Mutating a nanobody against a Flavobacteriales serine hydrolase domain-containing protein

The target was a serine hydrolase domain-containing protein from Flavobacteriales, possibly just one domain of it: MANEATQQKLNTQTVFELASVSKQFTAMGIVLLAKQGKLNYDDKMSKYIPELSFYGDITIRHLLHHTAGLPDYMALFEQHWDKTKFAVNQDIVNLMATHQPAVLFQPNEKYEYSNTGYALLGLIIEKASKNPFLPI

The starting nanobody, numbered sequentially rather than by an antibody scheme, was: QVQLQESGGGLVQAGGSLRLSCAASGSSISDYATGWYRQAPGKEREFVAAIQVNGNINYADSVKGRFTISRDNAKNTVYLQMNSLKPEDTAVYYCAVADRRTGLFTYWGQGTQVTVSS

The predicted pose of the binder on its target:
């Protein structure tokens, strides 16, 4: 009983720090590939993920900066995914292409922290490098 | 709370045309991405066409070139013009609007039956 609040605070902070570290590694992967000439920040997302070409003008730069306006993949999974199955980043793409959820805003209209954007960056790293990274 | 009412369904012979209408009330459709989905017997509901808030339009591959989505913001209405209909287009057609927070299409009309006879 005495340590419930302390354990809850530690667990919450630990989860937040791990999520932040994961996105740092994703962003670093993009920077490294750009330095190697394997992608450009202004490439359209659809160059690497053609299944999502209907989202149009979204670029790698928009994904990095949380300004893409992509729909919430977690809500999409909650509604359409069999929760008894393990999911990978390609499943995000498959559900988005199947159900075609709407954008939340036009690119660069707003800043809104996006788990969807960074999951897609993880997949872009894998495709651009031809070396599979661990799913993020 | 937005409410959606579809109309214009019916029985039509293959090669024919129908125009579906979706009248919205309670909110302006210009504030939402709006679309059409369909569900044939024994199948999952599938995407047909949508208009994003910014005016961008997407179609399912199976209907490209045959169907046209449009909207009239003054009438608060979305349309689906369906040309060159095939028996495979037989389904209940649903109008939908997207939740502005998630992007998911979660607000649905009651549906209108389209039956295409050979």
């Amino acid at each position: 009983m005495a340590n419930e609040a302390t354990q809850q605070k530690l667990n919450t902070q630990t989860v937040f720090e791990l999520a932040s570290v994961s996105k740092q590694f994703t962003a670093m992967g993009i920077v490294l590939l750009a330095k190697q000439g394997k992608l450009n920040y202004d490439d359209k997302m659809s160059k690497y993920i053609p299944e999502l070409s209907f989202y149009g003008d979204i670029t790698i730069r928009h994904l990095l900066h949380h300004t893409a306006g992509l729909p919430d993949y977690m809500a999409l999974f909650e509604q359409h995914w069999d929760k008894t199955k393990f999911a990978v980043n390609q499943d995000i793409v498959n559900l988005m292409a199947t159900h075609q959820p709407a954008v939340l805003f036009q690119p660069n209209e707003k800043y809104e922290y996006s788990n969807t954007g960074y999951a897609l960056l993880g997949l872009i790293i894998e495709k651009a490098s031809k070396n599979p990274f661990l799913p993020i | 709370q937005v409410q959606l009412q579809e109309s214009g369904g019916g029985l039509v012979q293959a090669g024919g045309s129908l125009r579906l209408s979706c009248a919205a009330s309670g909110s302006s459709i210009s504030d939402y991405a709006t679309g059409w989905y369909r569900q044939a017997p024994g199948k999952e509901r599938e995407f047909v066409a949508a208009i994003q808030v910014n005016g961008n339009i997407n179609y399912a591959d199976s209907v490209k070139g045959r169907f046209t989505i449009s909207r009239d913001n003054a009438k608060n209405t979305v349309y689906l013009q369906m040309n060159s209909l095939k028996p495979e287009d037989t389904a209940v057609y649903y109008c939908a609007v997207a939740d502005r927070r998630t992007g998911l299409f979660t607000y649905w009309g009651q549906g209108t039956q389209v039956t295409v006879s050979s």

Nothing was measured at the bench, so every structure and binding outcome here is a computed prediction.

Benchmarked against the starting design, T102E+L104F+F105H ranked far lower for predicted binding. In the binder's CDR3 loop, Thr102 had shared a backbone hydrogen bond with target Asp72 and rested against Ala75. Binder Leu104 had lain against target Ala75, Leu76 and Gln79, and binder Phe105 against target Pro101 and Ala102. The mutant could not be placed reliably, leaving its contacts unknown.

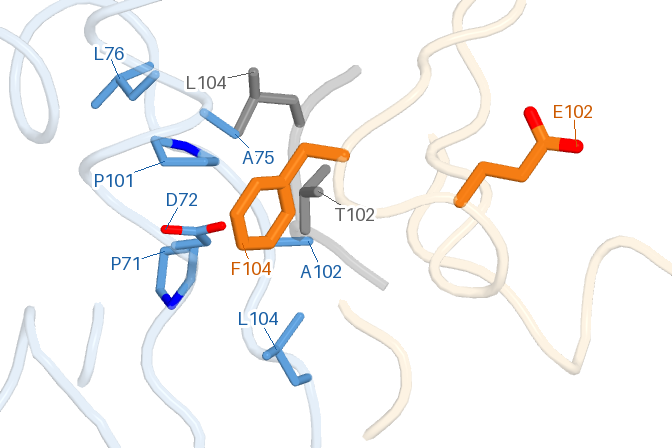
L104F and T102E are overlaid on the starting pose near target Asp72 and Ala75, with old side chains gray, new ones orange and target residues blue. Dashes in these pictures mark polar contacts in a single prediction; some don't hold up in repeat predictions, and the text doesn't count them.

The N54D+N58Y+L104D mutant was predicted to bind far worse. The two CDR2 asparagines had touched target Gln106 and Phe54, respectively, and no dependable pose remained. A carboxylate beside the nonpolar target Ala75 and Leu76 could be costly, but the three mutations could not be separated.

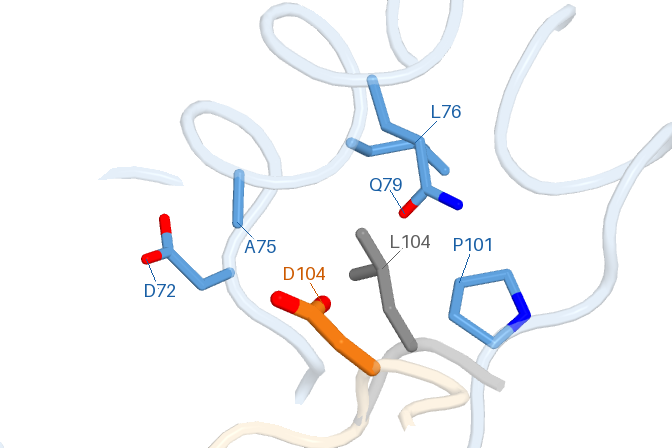
L104D is overlaid on the starting pose beside target Ala75, Leu76 and Gln79.

N54R+A98Q+L104V, it seemed, left predicted affinity far lower, with no trustworthy pose. Binder Ala98 had only grazed target Ala102, so glutamine may have lacked room, though either accompanying mutation could have been responsible.

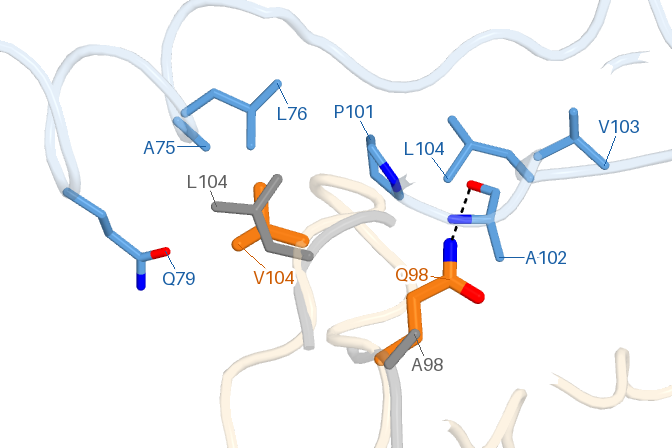
L104V and A98Q appear with target Ala75, Gln79 and Ala102.

Set against the start, A98R+R101T+L104F ranked far lower for modelled binding. Binder Ala98 and Arg101 had lightly touched target Ala102 and Leu104, respectively. Added bulk at binder positions 98 and 104 may have crowded the interface, but the pose was too uncertain to tell. The starting design remained the incumbent.

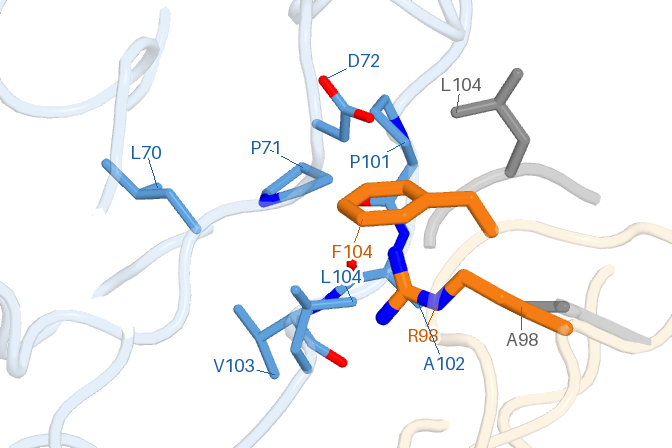
L104F and A98R are overlaid on the starting pose near target Asp72, Pro101 and Ala102.

The D31N+N58R+F105Y mutant was predicted to bind better, and became the incumbent. Binder Arg58 kept the contact with target Phe54 and, with its longer reach, added a hydrogen bond to the backbone of target Gln100. Binder Tyr105 covered target Pro101 and Ala102 as phenylalanine had, while position 31 in CDR1 made no steady contact either way. Meanwhile, binder Gln52 lost its packing against target Ala102 and its hydrogen bond to the Val103 backbone. Arginine's new bond was a plausible source of the gain, but was never tested alone.

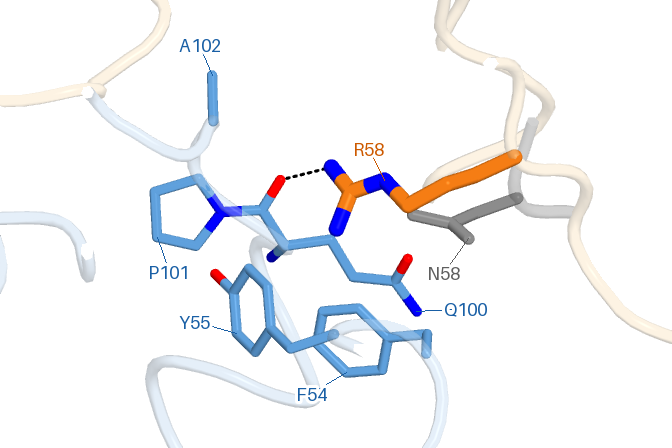
N58R appears with target Phe54, Gln100 and Pro101.

N56S+R58N+L104F appeared to leave computed affinity far lower, with no credible pose. It replaced binder Asn56, which had hydrogen-bonded to target Gln106, removed the arginine that reached target Gln100, and enlarged the side chain facing target Ala75. Every mutant carrying L104F had fared badly, though always with other mutations present.

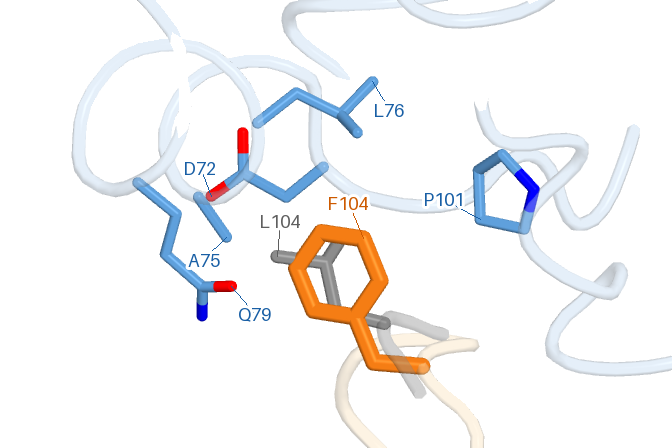
L104F appears with target Ala75, Leu76 and Gln79.

Benchmarked against the incumbent, L104A ranked higher for predicted binding and was carried forward. Leucine had packed against target Ala75, Leu76 and Gln79, whereas alanine merely brushed Ala75, Gln79 and Pro101. Reduced contact did not itself explain the gain. One inference was that a small side chain let CDR3 settle more comfortably beside the target helix.

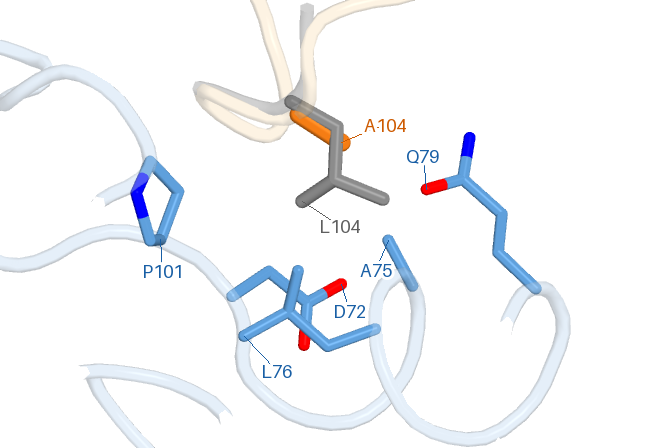
L104A appears with target Ala75, Gln79 and Pro101.

The R101Y+T102S+Y105N mutant was expected to bind far worse, and could not be positioned with confidence. Serine lacked the methyl group of binder Thr102, which had nestled against target Asp72 and Ala75. Asparagine lacked the ring that had covered target Pro101 and Ala102. Lost nonpolar packing was a reasonable guess, although replacing binder Arg101 may also have mattered.

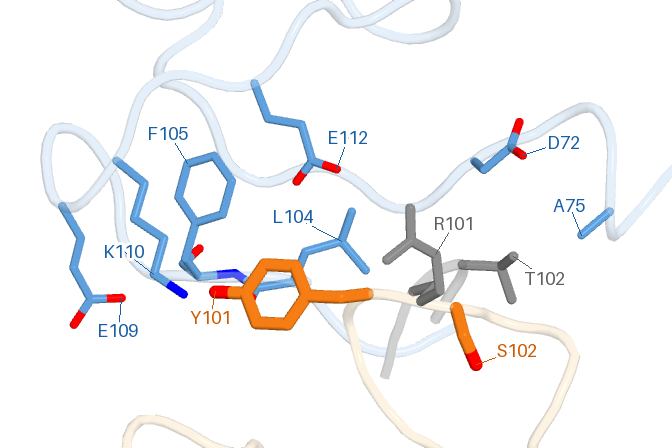
T102S and R101Y are overlaid on the incumbent's pose near target Asp72, Ala75 and Leu104.

N54S+R58K+G103I seemed to leave modelled affinity far lower, without a reliable pose. Binder Asn54 had only skimmed target Gln106, but Arg58 by now bonded to the backbones of target Gln100 and Pro101, an arrangement lysine might not reproduce. Binder Gly103 had paired backbone to backbone with target Ala102, and so close an approach may leave no space for isoleucine.

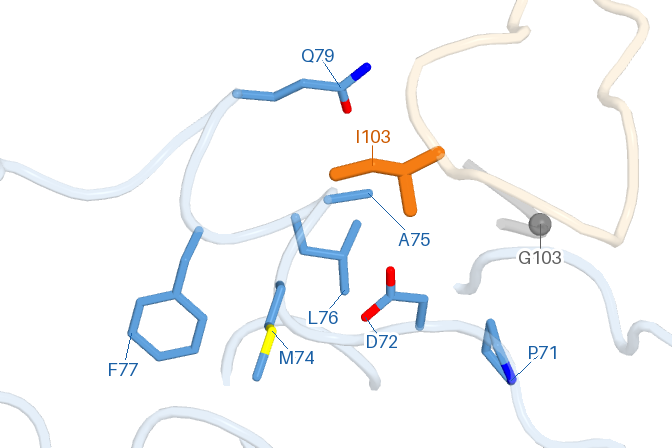
G103I is overlaid on the incumbent's pose near target Pro71, Asp72 and Ala75.

Compared with the incumbent, N31D ranked about equally for predicted binding, and Asn31 stayed. Neither residue made steady contact with the target, suggesting that D31N had been a passenger in the earlier gain.

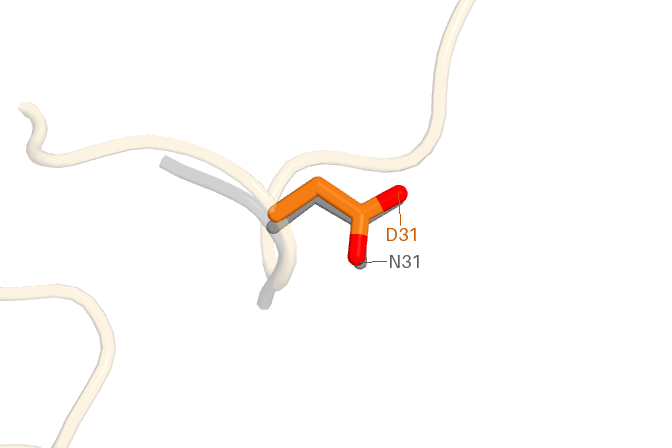
N31D is shown with no target residue near enough to draw.

The N56S mutant was predicted to bind about equally well, and was not kept. Binder Asn56 now only grazed target Gln106, and serine made no lasting contact. That pointed to R58N or L104F as the trouble in N56S+R58N+L104F, although the background had since changed.

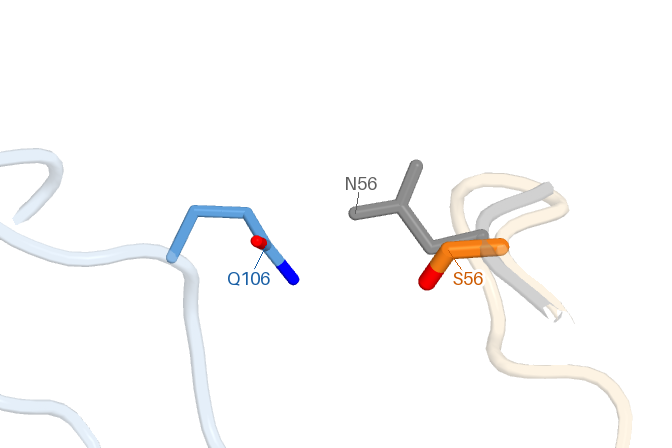
N56S appears with target Gln106.

T102K, it seemed, left computed affinity far lower, and the pose became uncertain. Threonine had combined a backbone hydrogen bond to target Asp72 with packing against Asp72 and Ala75. Lysine has the same backbone, and its charge might have looked attractive beside an aspartate, so the result suggested that threonine's compact, branched shape mattered more.

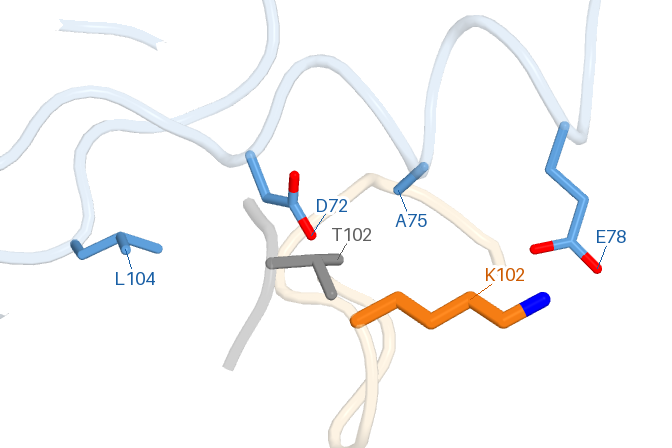
T102K is overlaid on the incumbent's pose near target Asp72, Ala75 and Glu78.

Set against the incumbent, Q52E+V53I+T106S ranked higher for modelled binding and took its place. Where binder Gln52 had only brushed target Ala102 and Val103, glutamate restored the packing against Ala102 and the hydrogen bond to the Val103 backbone. A carboxylate is a good acceptor for a backbone amide, which may have helped. Binder Arg58 also gained a further hydrogen bond to target Gln100. Binder position 53 still made no steady contact and position 106 still skimmed target Gln79, but no single mutation could be credited.

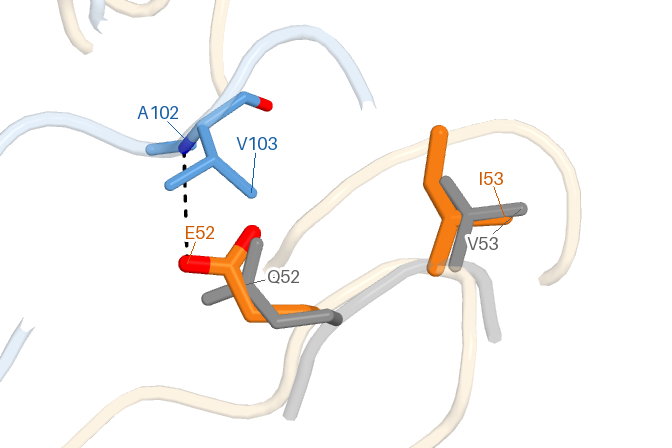
Q52E and V53I appear with target Ala102 and Val103.

The E52F+T102H+A104Q mutant was predicted to bind far worse, with no dependable placement. Phenylalanine's side chain could not supply glutamate's hydrogen bond to target Val103, and the other two mutations put larger residues near target Ala75. Any of these could have contributed.

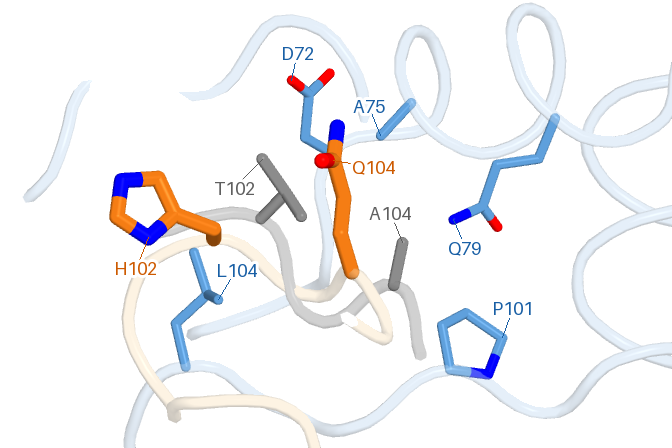
T102H and A104Q are overlaid on the incumbent's pose near target Asp72, Ala75 and Gln79.

R58K+G103Y+Y105L appeared to leave predicted affinity far lower, and its pose was unresolved. Binder Tyr105 had rested on target Pro101 while its backbone bonded to target Gln79. Losing that ring, losing arginine's hydrogen-bonding group and filling the glycine position were all plausible causes.

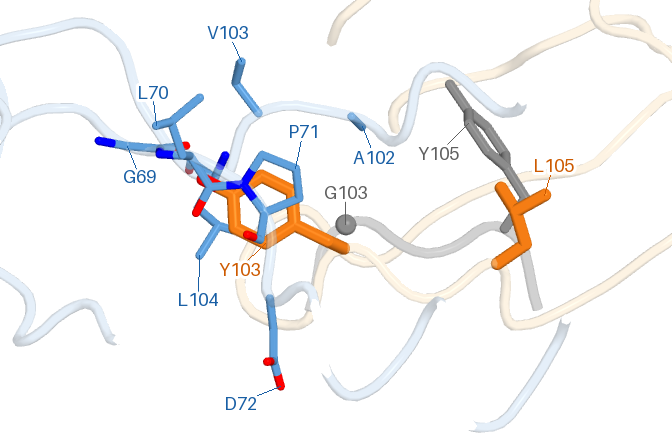
G103Y and Y105L are overlaid on the incumbent's pose near target Pro71, Asp72 and Ala102.

Benchmarked against the incumbent, R100Y ranked far lower for computed binding and gave no reliable pose. Binder Arg100 had made only glancing contact with target Leu104, so the contacts did not explain a loss this large.

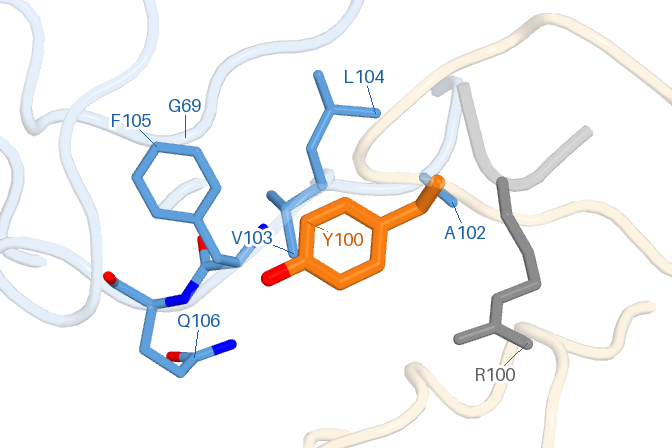
R100Y is overlaid on the incumbent's pose near target Val103, Leu104 and Gln106.

The best design overall carried D31N+Q52E+V53I+N58R+L104A+F105Y+T106S and was predicted to bind far better than the start: QVQLQESGGGLVQAGGSLRLSCAASGSSISNYATGWYRQAPGKEREFVAAIEINGNIRYADSVKGRFTISRDNAKNTVYLQMNSLKPEDTAVYYCAVADRRTGAYSYWGQGTQVTVSS

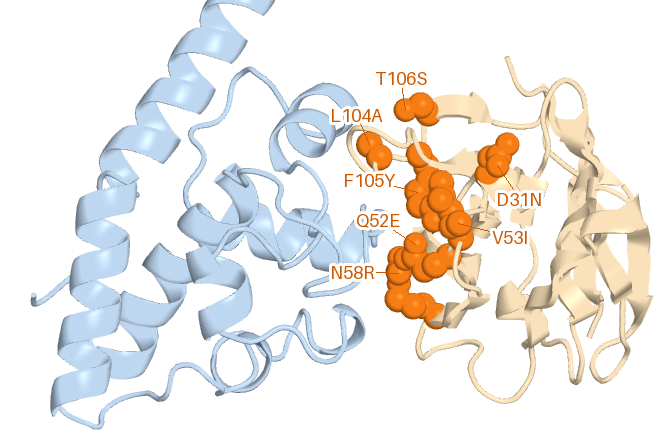
The whole final complex shows the target in pale blue and the binder in pale orange, with side chains that differ from the start as orange spheres.

Taken together, the predictions favored a binder that hydrogen-bonded to the target backbone from His99 to Val103. In the binder's unmutated framework, Tyr37 bonded to the backbone of target His99 and Phe47 lay against target Gln100. In CDR2, the favored design had an acceptor, Glu52, for target Val103, and a long donor, Arg58, that reached target Gln100 and Pro101 while leaning on Phe54.

In CDR3, the predictions favored compact Thr102 against target Asp72 and Ala75, Gly103 paired with target Ala102, a small alanine at 104, and an aromatic ring at 105 over target Pro101. Binder positions 31 and 56 tolerated the swaps tried. The clearest things to avoid were lysine at binder position 102 and tyrosine in place of Arg100, each unfavorable alone. Bulk at 103 and loss of the ring at 105 also looked risky, though that evidence came only from combined mutations.